The antibody covered a surface of its target, a bacterial type II toxin of the RelE/ParE family, that ran from a largely hydrophobic helical patch across strands and loops dotted with arginines. The structures and binding effects described here were computational predictions, presumably reasonable but never measured.

The target sequence was: MKVVWSPLALQKLGDAAEFISLDNPVAAEHWVNEVFDKTDLLSSMPEMGRMVPELPHTNYREILFGHYRIIYSLSHEIRVLTVRSCRQILTESDV

The starting antibody Fv was: VH: EVKLLESGPGLVQPSQTLSLTCTVSGFSLTNYEVSWVRQPPGKGLEWIAAIRHDGKKLYNSALKSRLSINRDTSKSQVFLKMNSLQTEDTAIYFCTRSGVNEFIDYWGPGTMVTVSS VL: DIQMTQSPPSLSASLGDKVTITCQASQDVLNLLAWYQQKPGKAPRQLIRYISELELGTPSRFSGSGSGRDFSFSISNVASEDIASYYCLQDLDKITFGAGTKLEIK

Structure prediction before any mutation:
Amino acid sequence: MKVVWSPLALQKLGDAAEFISLDNPVAAEHWVNEVFDKTDLLSSMPEMGRMVPELPHTNYREILFGHYRIIYSLSHEIRVLTVRSCRQILTESDV
Amino acid sequence: EVKLLESGPGLVQPSQTLSLTCTVSGFSLTNYEVSWVRQPPGKGLEWIAAIRHDGKKLYNSALKSRLSINRDTSKSQVFLKMNSLQTEDTAIYFCTRSGVNEFIDYWGPGTMVTVSS
Amino acid sequence: DIQMTQSPPSLSASLGDKVTITCQASQDVLNLLAWYQQKPGKAPRQLIRYISELELGTPSRFSGSGSGRDFSFSISNVASEDIASYYCLQDLDKITFGAGTKLEIK
């Protein structure tokens, strides 16, 4: 099953990586690689993420990675919708 | 080398205002969160306030009406004020650091504050 | 604010015992749960982050488990250097500590 990243998700990934790189550029690179490694597992395990509890009427799922939530939809393809801090309130307009 | 150092009055009287300073080195306050955590003698840890990397202020809800947290990023200092001190406010006060979206990774040694007549 | 209910408040163990400490959150805290050790007269030190990830320098006899609201921390093969107070911490928005567990060796 194909994993596709939305423009918003790529933007949010880049924003997080840029912030990490202000303190430690090597850590930022490792973090980005780990996020891609984690999301690549969805191609073989599309239901590994839990249902997003704030959005119970959607097909959205999430995987947790450190203090971040990686939110994806599962249909005929896996679409990574956004990457957000766990500290941020999540609503449907954020996806 | 990351360091945090608390400074304060030691002994204060009830009803007075506590003023604490955390002086940090080895990191920028614009990239890290600083929290204040207190511990009454023989008791557990209580988080009381934080100022995030972007300047957002957070307070323990039970103490919020008496608390003010501020910082001076150019001097690498974080300030805590607590009004209307009571004997129950006697504690060791720690300042702590967290990265954005990370747990507390560094603690200061703490400063003892005694509230007594 | 999120409440963390930690138990027991104290433990007395013999060397080599296994001990378990629990924390229950008043709401879902995701994976944002850590365990801290505080030795007498010292600042706390992180042992475990994200429920089960050992910090560098944490002995493998320490472990953590749980999810959502219910979490456990265990020390297998308790040693004399484990005399300390142990705290869970949640970090979803504001930080909240459990009340702590004092471990003594009998």
């Amino acid at each position: 099953m194909k994993v596709v990243w939305s423009p918003l998700a790529l933007q949010k990934l880049g924003d997080a990586a840029e912030f990490i790189s202000l303190d430690n550029p090597v850590a930022a690179e490792h973090w980005v690689n780990e996020v891609f490694d984690k999301t690549d597992l969805l191609s073989s395990m599309p239901e590994m993420g839990r249902m997003v509890p704030e959005l119970p009427h959607t097909n959205y799922r999430e995987i947790l990675f450190g203090h971040y939530r990686i939110i994806y939809s599962l249909s005929h393809e896996i679409r990574v919708l956004t990457v957000r801090s766990c500290r941020q309130i999540l609503t449907e307009s954020d996806v | 080398e990351v360091k945090l150092l608390e400074s304060g009055p030691g002994l204060v009287q009830p009803s007075q205002t506590l003023s604490l300073t955390c002086t940090v080195s080895g990191f920028s306050l614009t990239n890290y969160e600083v929290s204040w955590v207190r511990q009454p003698p023989g008791k557990g840890l209580e988080w009381i306030a934080a100022i995030r990397h972007d300047g957002k202020k957070l307070y323990n809800s039970a103490l919020k009406s008496r608390l003010s947290i501020n910082r001076d990023t150019s001097k690498s200092q974080v300030f805590l004020k607590m009004n209307s001190l009571q004997t129950e406010d006697t504690a060791i006060y720690f300042c702590t650091r967290s990265g954005v979206n990370e747990f507390i990774d560094y603690w200061g040694p703490g400063t003892m504050v005694t509230v007594s007549s | 604010d999120i409440q963390m209910t930690q138990s027991p408040p104290s433990l007395s163990a013999s060397l080599g015992d296994k001990v378990t400490i629990t924390c229950q959150a008043s709401q879902d805290v995701l994976n944002l749960l850590a365990w801290y050790q505080q030795k007498p007269g010292k600042a706390p030190r992180q042992l475990i982050r994200y429920i089960s990830e050992l910090e560098l320098g944490t002995p493998s006899r320490f472990s953590g488990s749980g999810s959502g609201r219910d979490f456990s921390f265990s020390i297998s093969n308790v040693a004399s250097e484990d005399i300390a107070s142990y705290y869970c911490l949640q970090d979803l928005d504001k930080i909240t500590f459990g009340a702590g567990t004092k471990l003594e060796i009998k």

Numbering is sequential along each chain. Antibody residues carry VH or VL, and unprefixed residues belong to the target. At the outset, VH reached helical F19 and D23, VL reached R50, L64, G66 and C86, and both chains met H67 and R87. This design served as the first lead.

Round 1 tried VL Y50R/D93S, which was expected to be a much weaker binder than the start. VL Y50, in CDR-L2, had lain against G66 and H67 and hydrogen-bonded to the histidine, while VL D93 only grazed R87. The variant could not be placed reliably on the target. Losing the aromatic ring and adding positive charge near a basic surface were both plausible causes.

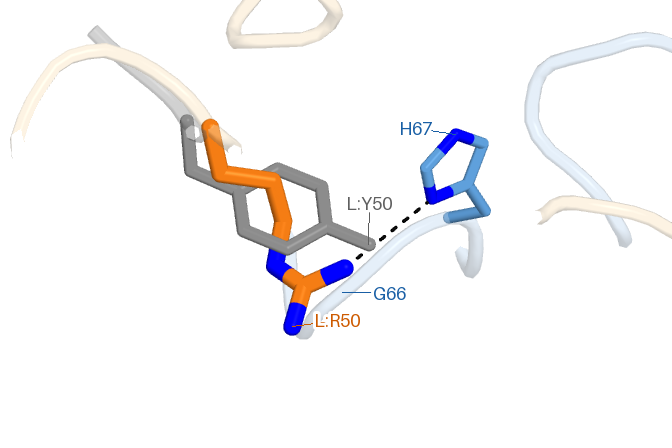
VL Y50R is shown beside G66 and H67, with the old side chain gray, the new one orange and target residues blue. Each close-up shows one of several predicted models, with close polar atoms joined by dashes; the discussion ignores those that don't recur across predictions.

Round 2 combined VH N31L with VL L92R, and a stronger binder was expected. In CDR-H1, the asparagine had only brushed F19 and L22, whereas leucine nestled against both and D23, a natural fit for an oily patch. In CDR-L3, arginine replaced a scarcely engaged leucine and formed a salt bridge with E54, though close to the like-charged R69. Either might have helped, and the pair became the current lead.

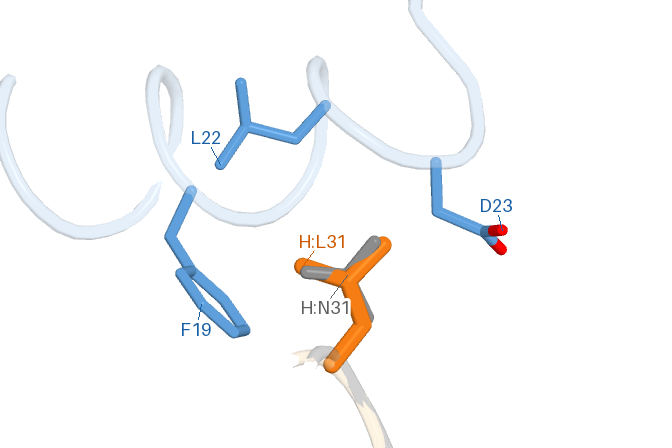
VH N31L is shown with F19, L22 and D23.

In round 3, VH Y32K/F103I with VL L30Q gave what was expected to be a stronger binder. VH K32 turned the tyrosine's hydrogen bond with D23 into a salt bridge, suiting that acidic residue. VH I103 gave up most of the phenylalanine's contact with H67, and VL Q30 rested on L64 and C86 where leucine had met R69 and C86. In CDR-H3, VH N101 traded its bonds to H67 and Y68 for contact with I20. The salt bridge was an attractive explanation, but was never tested alone. All three replacements were carried forward.

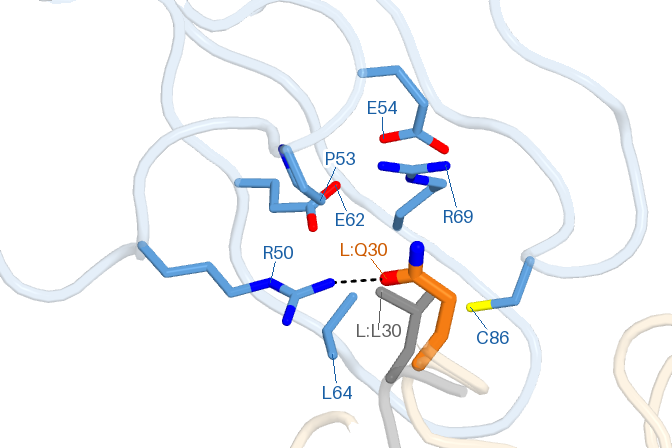
VL L30Q is shown among target residues including L64, R69 and C86.

Round 4, VH E33S with VL R92W, was expected to bind far more weakly than the current lead. VH E33 had paired with R87, and VL R92 with E54 and the backbone of C86. Serine could not supply the negative charge, and tryptophan may have been too bulky, but no dependable complex emerged to distinguish these ideas.

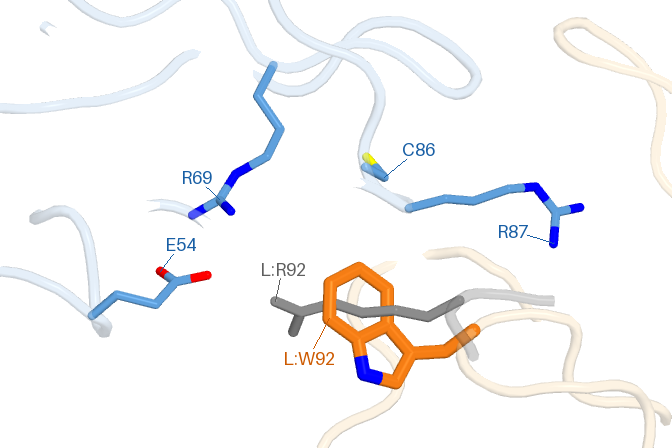
VL R92W is shown with E54, R69, C86 and R87.

Round 5 brought VH S98W and VL Q30A/R92V, with much weaker binding expected. VH S98 had lain just within reach of R87, where a large ring might not fit. The shorter VL side chains would have offered less to L64 and C86, and nothing charged to E54. With the binding position uncertain, these remained guesses.

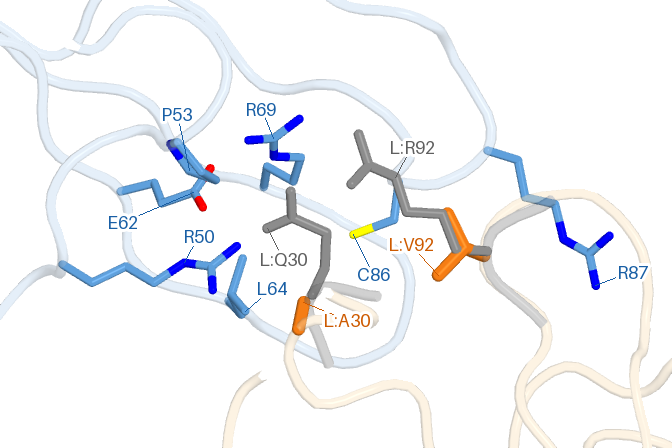
VL Q30A/R92V is shown near target residues including L64, R69, C86 and R87.

For round 6, VH K32Y/V100I/N101I, the expectation was a far weaker binder, with no reliable placement. The lead's VH K32 had paired with D23, while VH V100 and VH N101 touched F19 and I20. Earlier designs had accommodated the tyrosine, so suspicion fell more on the adjacent isoleucines, whose branched bulk may have disturbed CDR-H3.

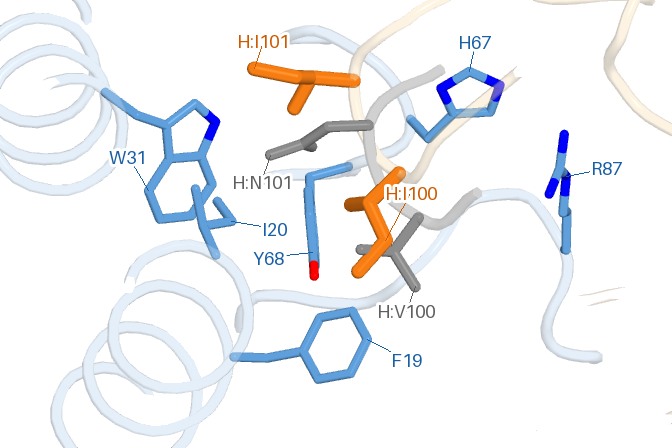
VH V100I/N101I is shown with target residues including F19, I20, H67 and Y68.

Round 7 restored the starting residues with VH L31N and VL R92L, yielding an expected weaker binder. VH N31 kept contact with D23 but let go of F19 and L22. VL L92 lost the links to E54 and the C86 backbone, and only skimmed C86 and R87. New hydrogen bonds to H67 elsewhere apparently did not compensate.

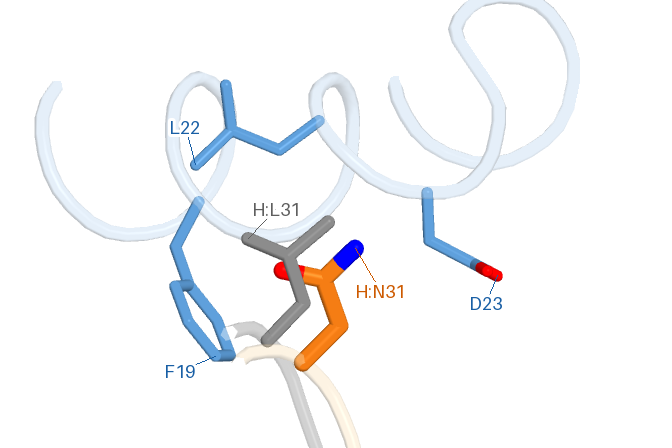
VH L31N is shown against F19, L22 and D23.

Round 8 introduced VH R52Y/G99A, expected to be a much weaker binder. VH R52, in CDR-H2, had leaned on R87 despite their shared charge, and tyrosine hardly reached it. VH A99 lacked the glycine's backbone hydrogen bond to H67, and VL Y50 lost its bond to H67 too. The added methyl group may have shifted the loop, outweighing any relief of charge repulsion.

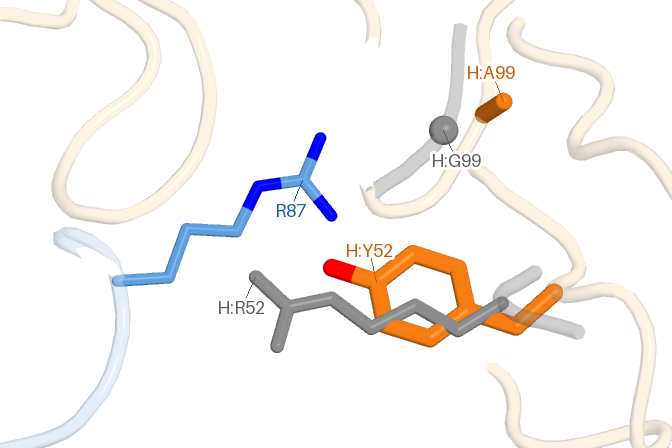
VH R52Y/G99A is shown beside R87.

With VH R52W and VL N31Y in round 9, a far weaker binder was expected. Tryptophan kept contact with R87. In CDR-L1, tyrosine still touched L64 but lost the asparagine's hydrogen bond to the G66 backbone, and VL D91 lost its backbone bond to R87. A compact amide perhaps suited the exposed G66 backbone better than a ring did.

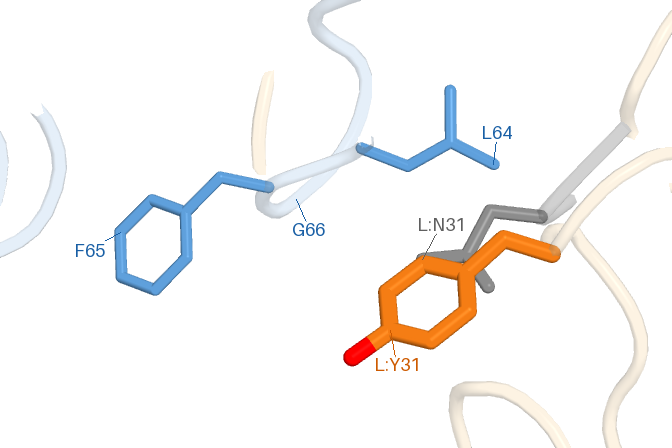
VL N31Y is shown with L64, F65 and G66.

Round 10 paired VH I103V with VL D28P, and the expected binding was much weaker. VH I103 had only brushed H67, but VL D28 had formed a salt bridge with R50. Proline removed that charge and would constrain the CDR-L1 backbone, making it the likelier cause, although no trustworthy complex was obtained.

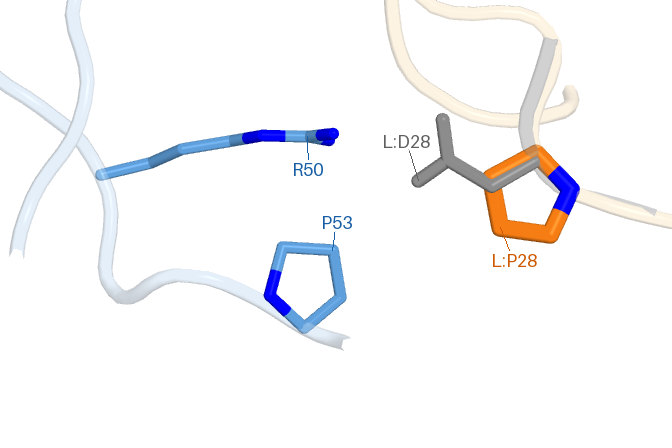
VL D28P is shown near R50 and P53, with the variant laid onto the earlier design's pose.

The round 11 variant, VH G99W with VL Y50T, was expected to be a far weaker binder and had no well-defined position on the target. Both original residues had hydrogen-bonded to H67. Tryptophan probably demanded space that glycine had not needed, and threonine was too short to mimic a ring spread over G66 and H67.

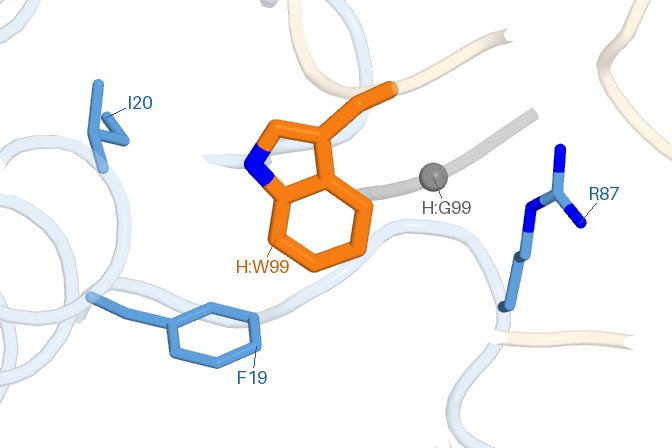
VH G99W is shown with F19, I20 and R87.

Round 12 made VL L32V/R92M, expected to be a stronger binder. The smaller VL V32 preserved contact with H67 and C86. VL M92 gave up the E54 salt bridge but settled against C86 and hydrogen-bonded to R87 through its own backbone. VL D91 gained a bond to H67, while its backbone bond to R87 and that of VH G99 to H67 disappeared. A flexible, neutral side chain may have fitted C86 without repelling R69, though the valine could also have contributed. This became the current lead.

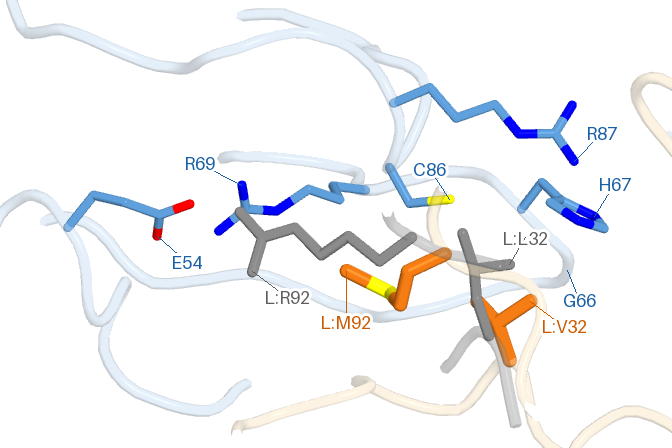
VL L32V/R92M is shown among E54, G66, H67, R69, C86 and R87.

Round 13 tested VH L31N/E102T with VL Q30L, for which far weaker binding was expected. VH N31 retained only a faint touch on L22, and VH T102 lost the glutamate's marginal contact with H67. VL L30 added C86 to its contacts with L64 and R69, but neighboring VL N31 lost its bond to G66. That loss and the uncovered helical patch may have outweighed new CDR-H3 contacts.

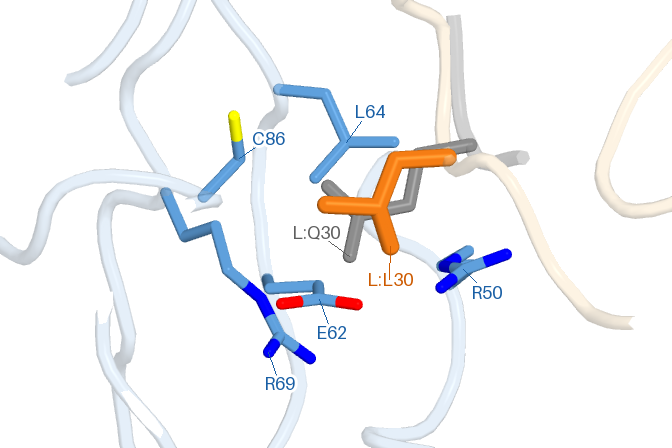
VL Q30L is shown with target residues including L64, R69 and C86.

In round 14, VH L31T/E102Y produced an expected weaker binder. Threonine reached D23 but neither F19 nor L22, and VH Y102 merely skimmed D23 and H67. VH V100 also left F19 for H67 and Y68. Poorer coverage of the hydrophobic patch again offered a likely explanation.

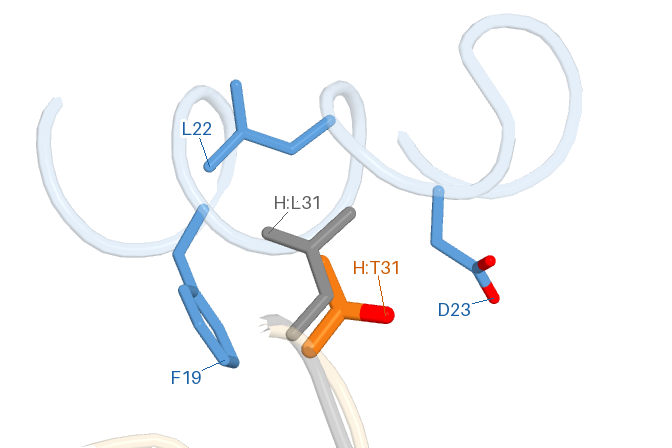
VH L31T is shown beside F19, L22 and D23.

Round 15, VH G99S/V100F/I103L, was expected to give a much weaker binder. VH F100 lay against Y68 and made a backbone bond to H67 instead of covering F19. VH S99 made no lasting contact, and VH L103 stayed peripheral to H67. VH L31 also lost F19, VL N31 its G66 bond, and VL V32 its contact with C86, suggesting that the altered loop unsettled both chains.

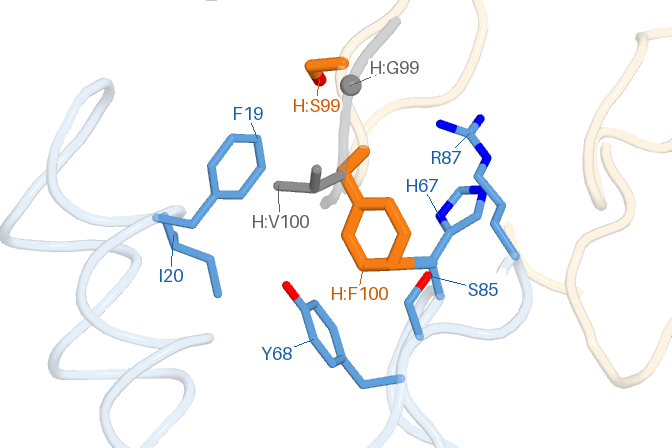
VH G99S/V100F is shown with target residues including F19, H67, Y68 and R87.

Round 16 joined VH L31P to VL D91N, and a far weaker binder was expected. The leucine had covered F19, L22 and D23, while the aspartate had bonded to H67 and paired with R87. Proline could have distorted CDR-H1, and asparagine removed the charge, but the complex was too uncertain to show which mattered.

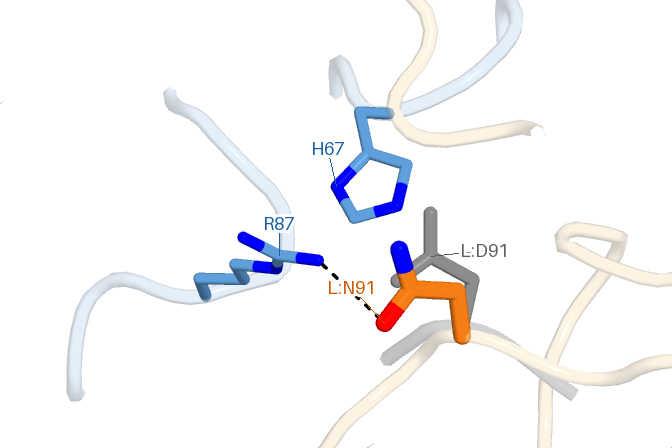
VL D91N is shown with H67 and R87.

The best design was therefore the lead from round 12, carrying VH N31L/Y32K/F103I and VL L30Q/L32V/L92M. Its interface was predicted with confidence, and it was expected to be a much stronger binder than the start.

Its sequences were: VH: EVKLLESGPGLVQPSQTLSLTCTVSGFSLTLKEVSWVRQPPGKGLEWIAAIRHDGKKLYNSALKSRLSINRDTSKSQVFLKMNSLQTEDTAIYFCTRSGVNEIIDYWGPGTMVTVSS VL: DIQMTQSPPSLSASLGDKVTITCQASQDVQNVLAWYQQKPGKAPRQLIRYISELELGTPSRFSGSGSGRDFSFSISNVASEDIASYYCLQDMDKITFGAGTKLEIK

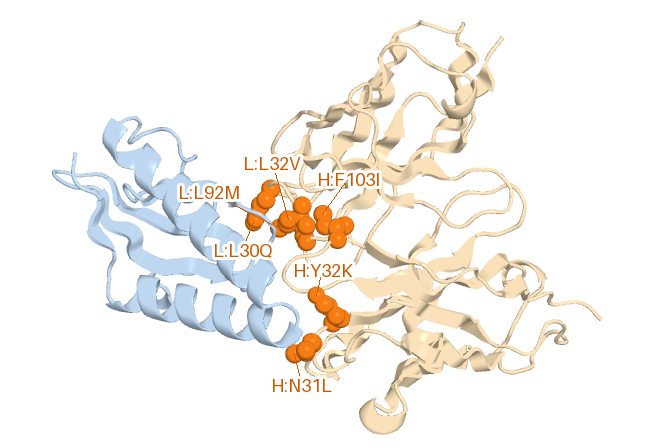
The whole final complex is shown with the target pale blue, the antibody pale orange and side chains differing from the start as orange spheres.

Every round changed several residues, so the lessons about single positions remained inferences. On the helix, the predictions favored hydrophobic cover for F19 and L22 from VH L31, with VH H53 and VH V100 also on F19, and a positive VH K32 opposite D23. Around H67 and G66, they favored the aromatic VL Y50 and the small amide of VL N31. The target's arginines were best met by acids, with VH E33 and VL D91 facing R87 and VL D28 facing R50, although VH R52 fared better than the aromatic alternatives tried. Near C86, the predictions favored the modest, nonpolar VL V32 and flexible VL M92, with VL Q30 on nearby L64 and R69, and a salt bridge to E54 appeared dispensable. They disfavored designs that removed those acids or the VL tyrosine, put small polar residues against F19 and L22, introduced proline into CDR-H1 or CDR-L1, or enlarged VH G99 and its CDR-H3 neighbors.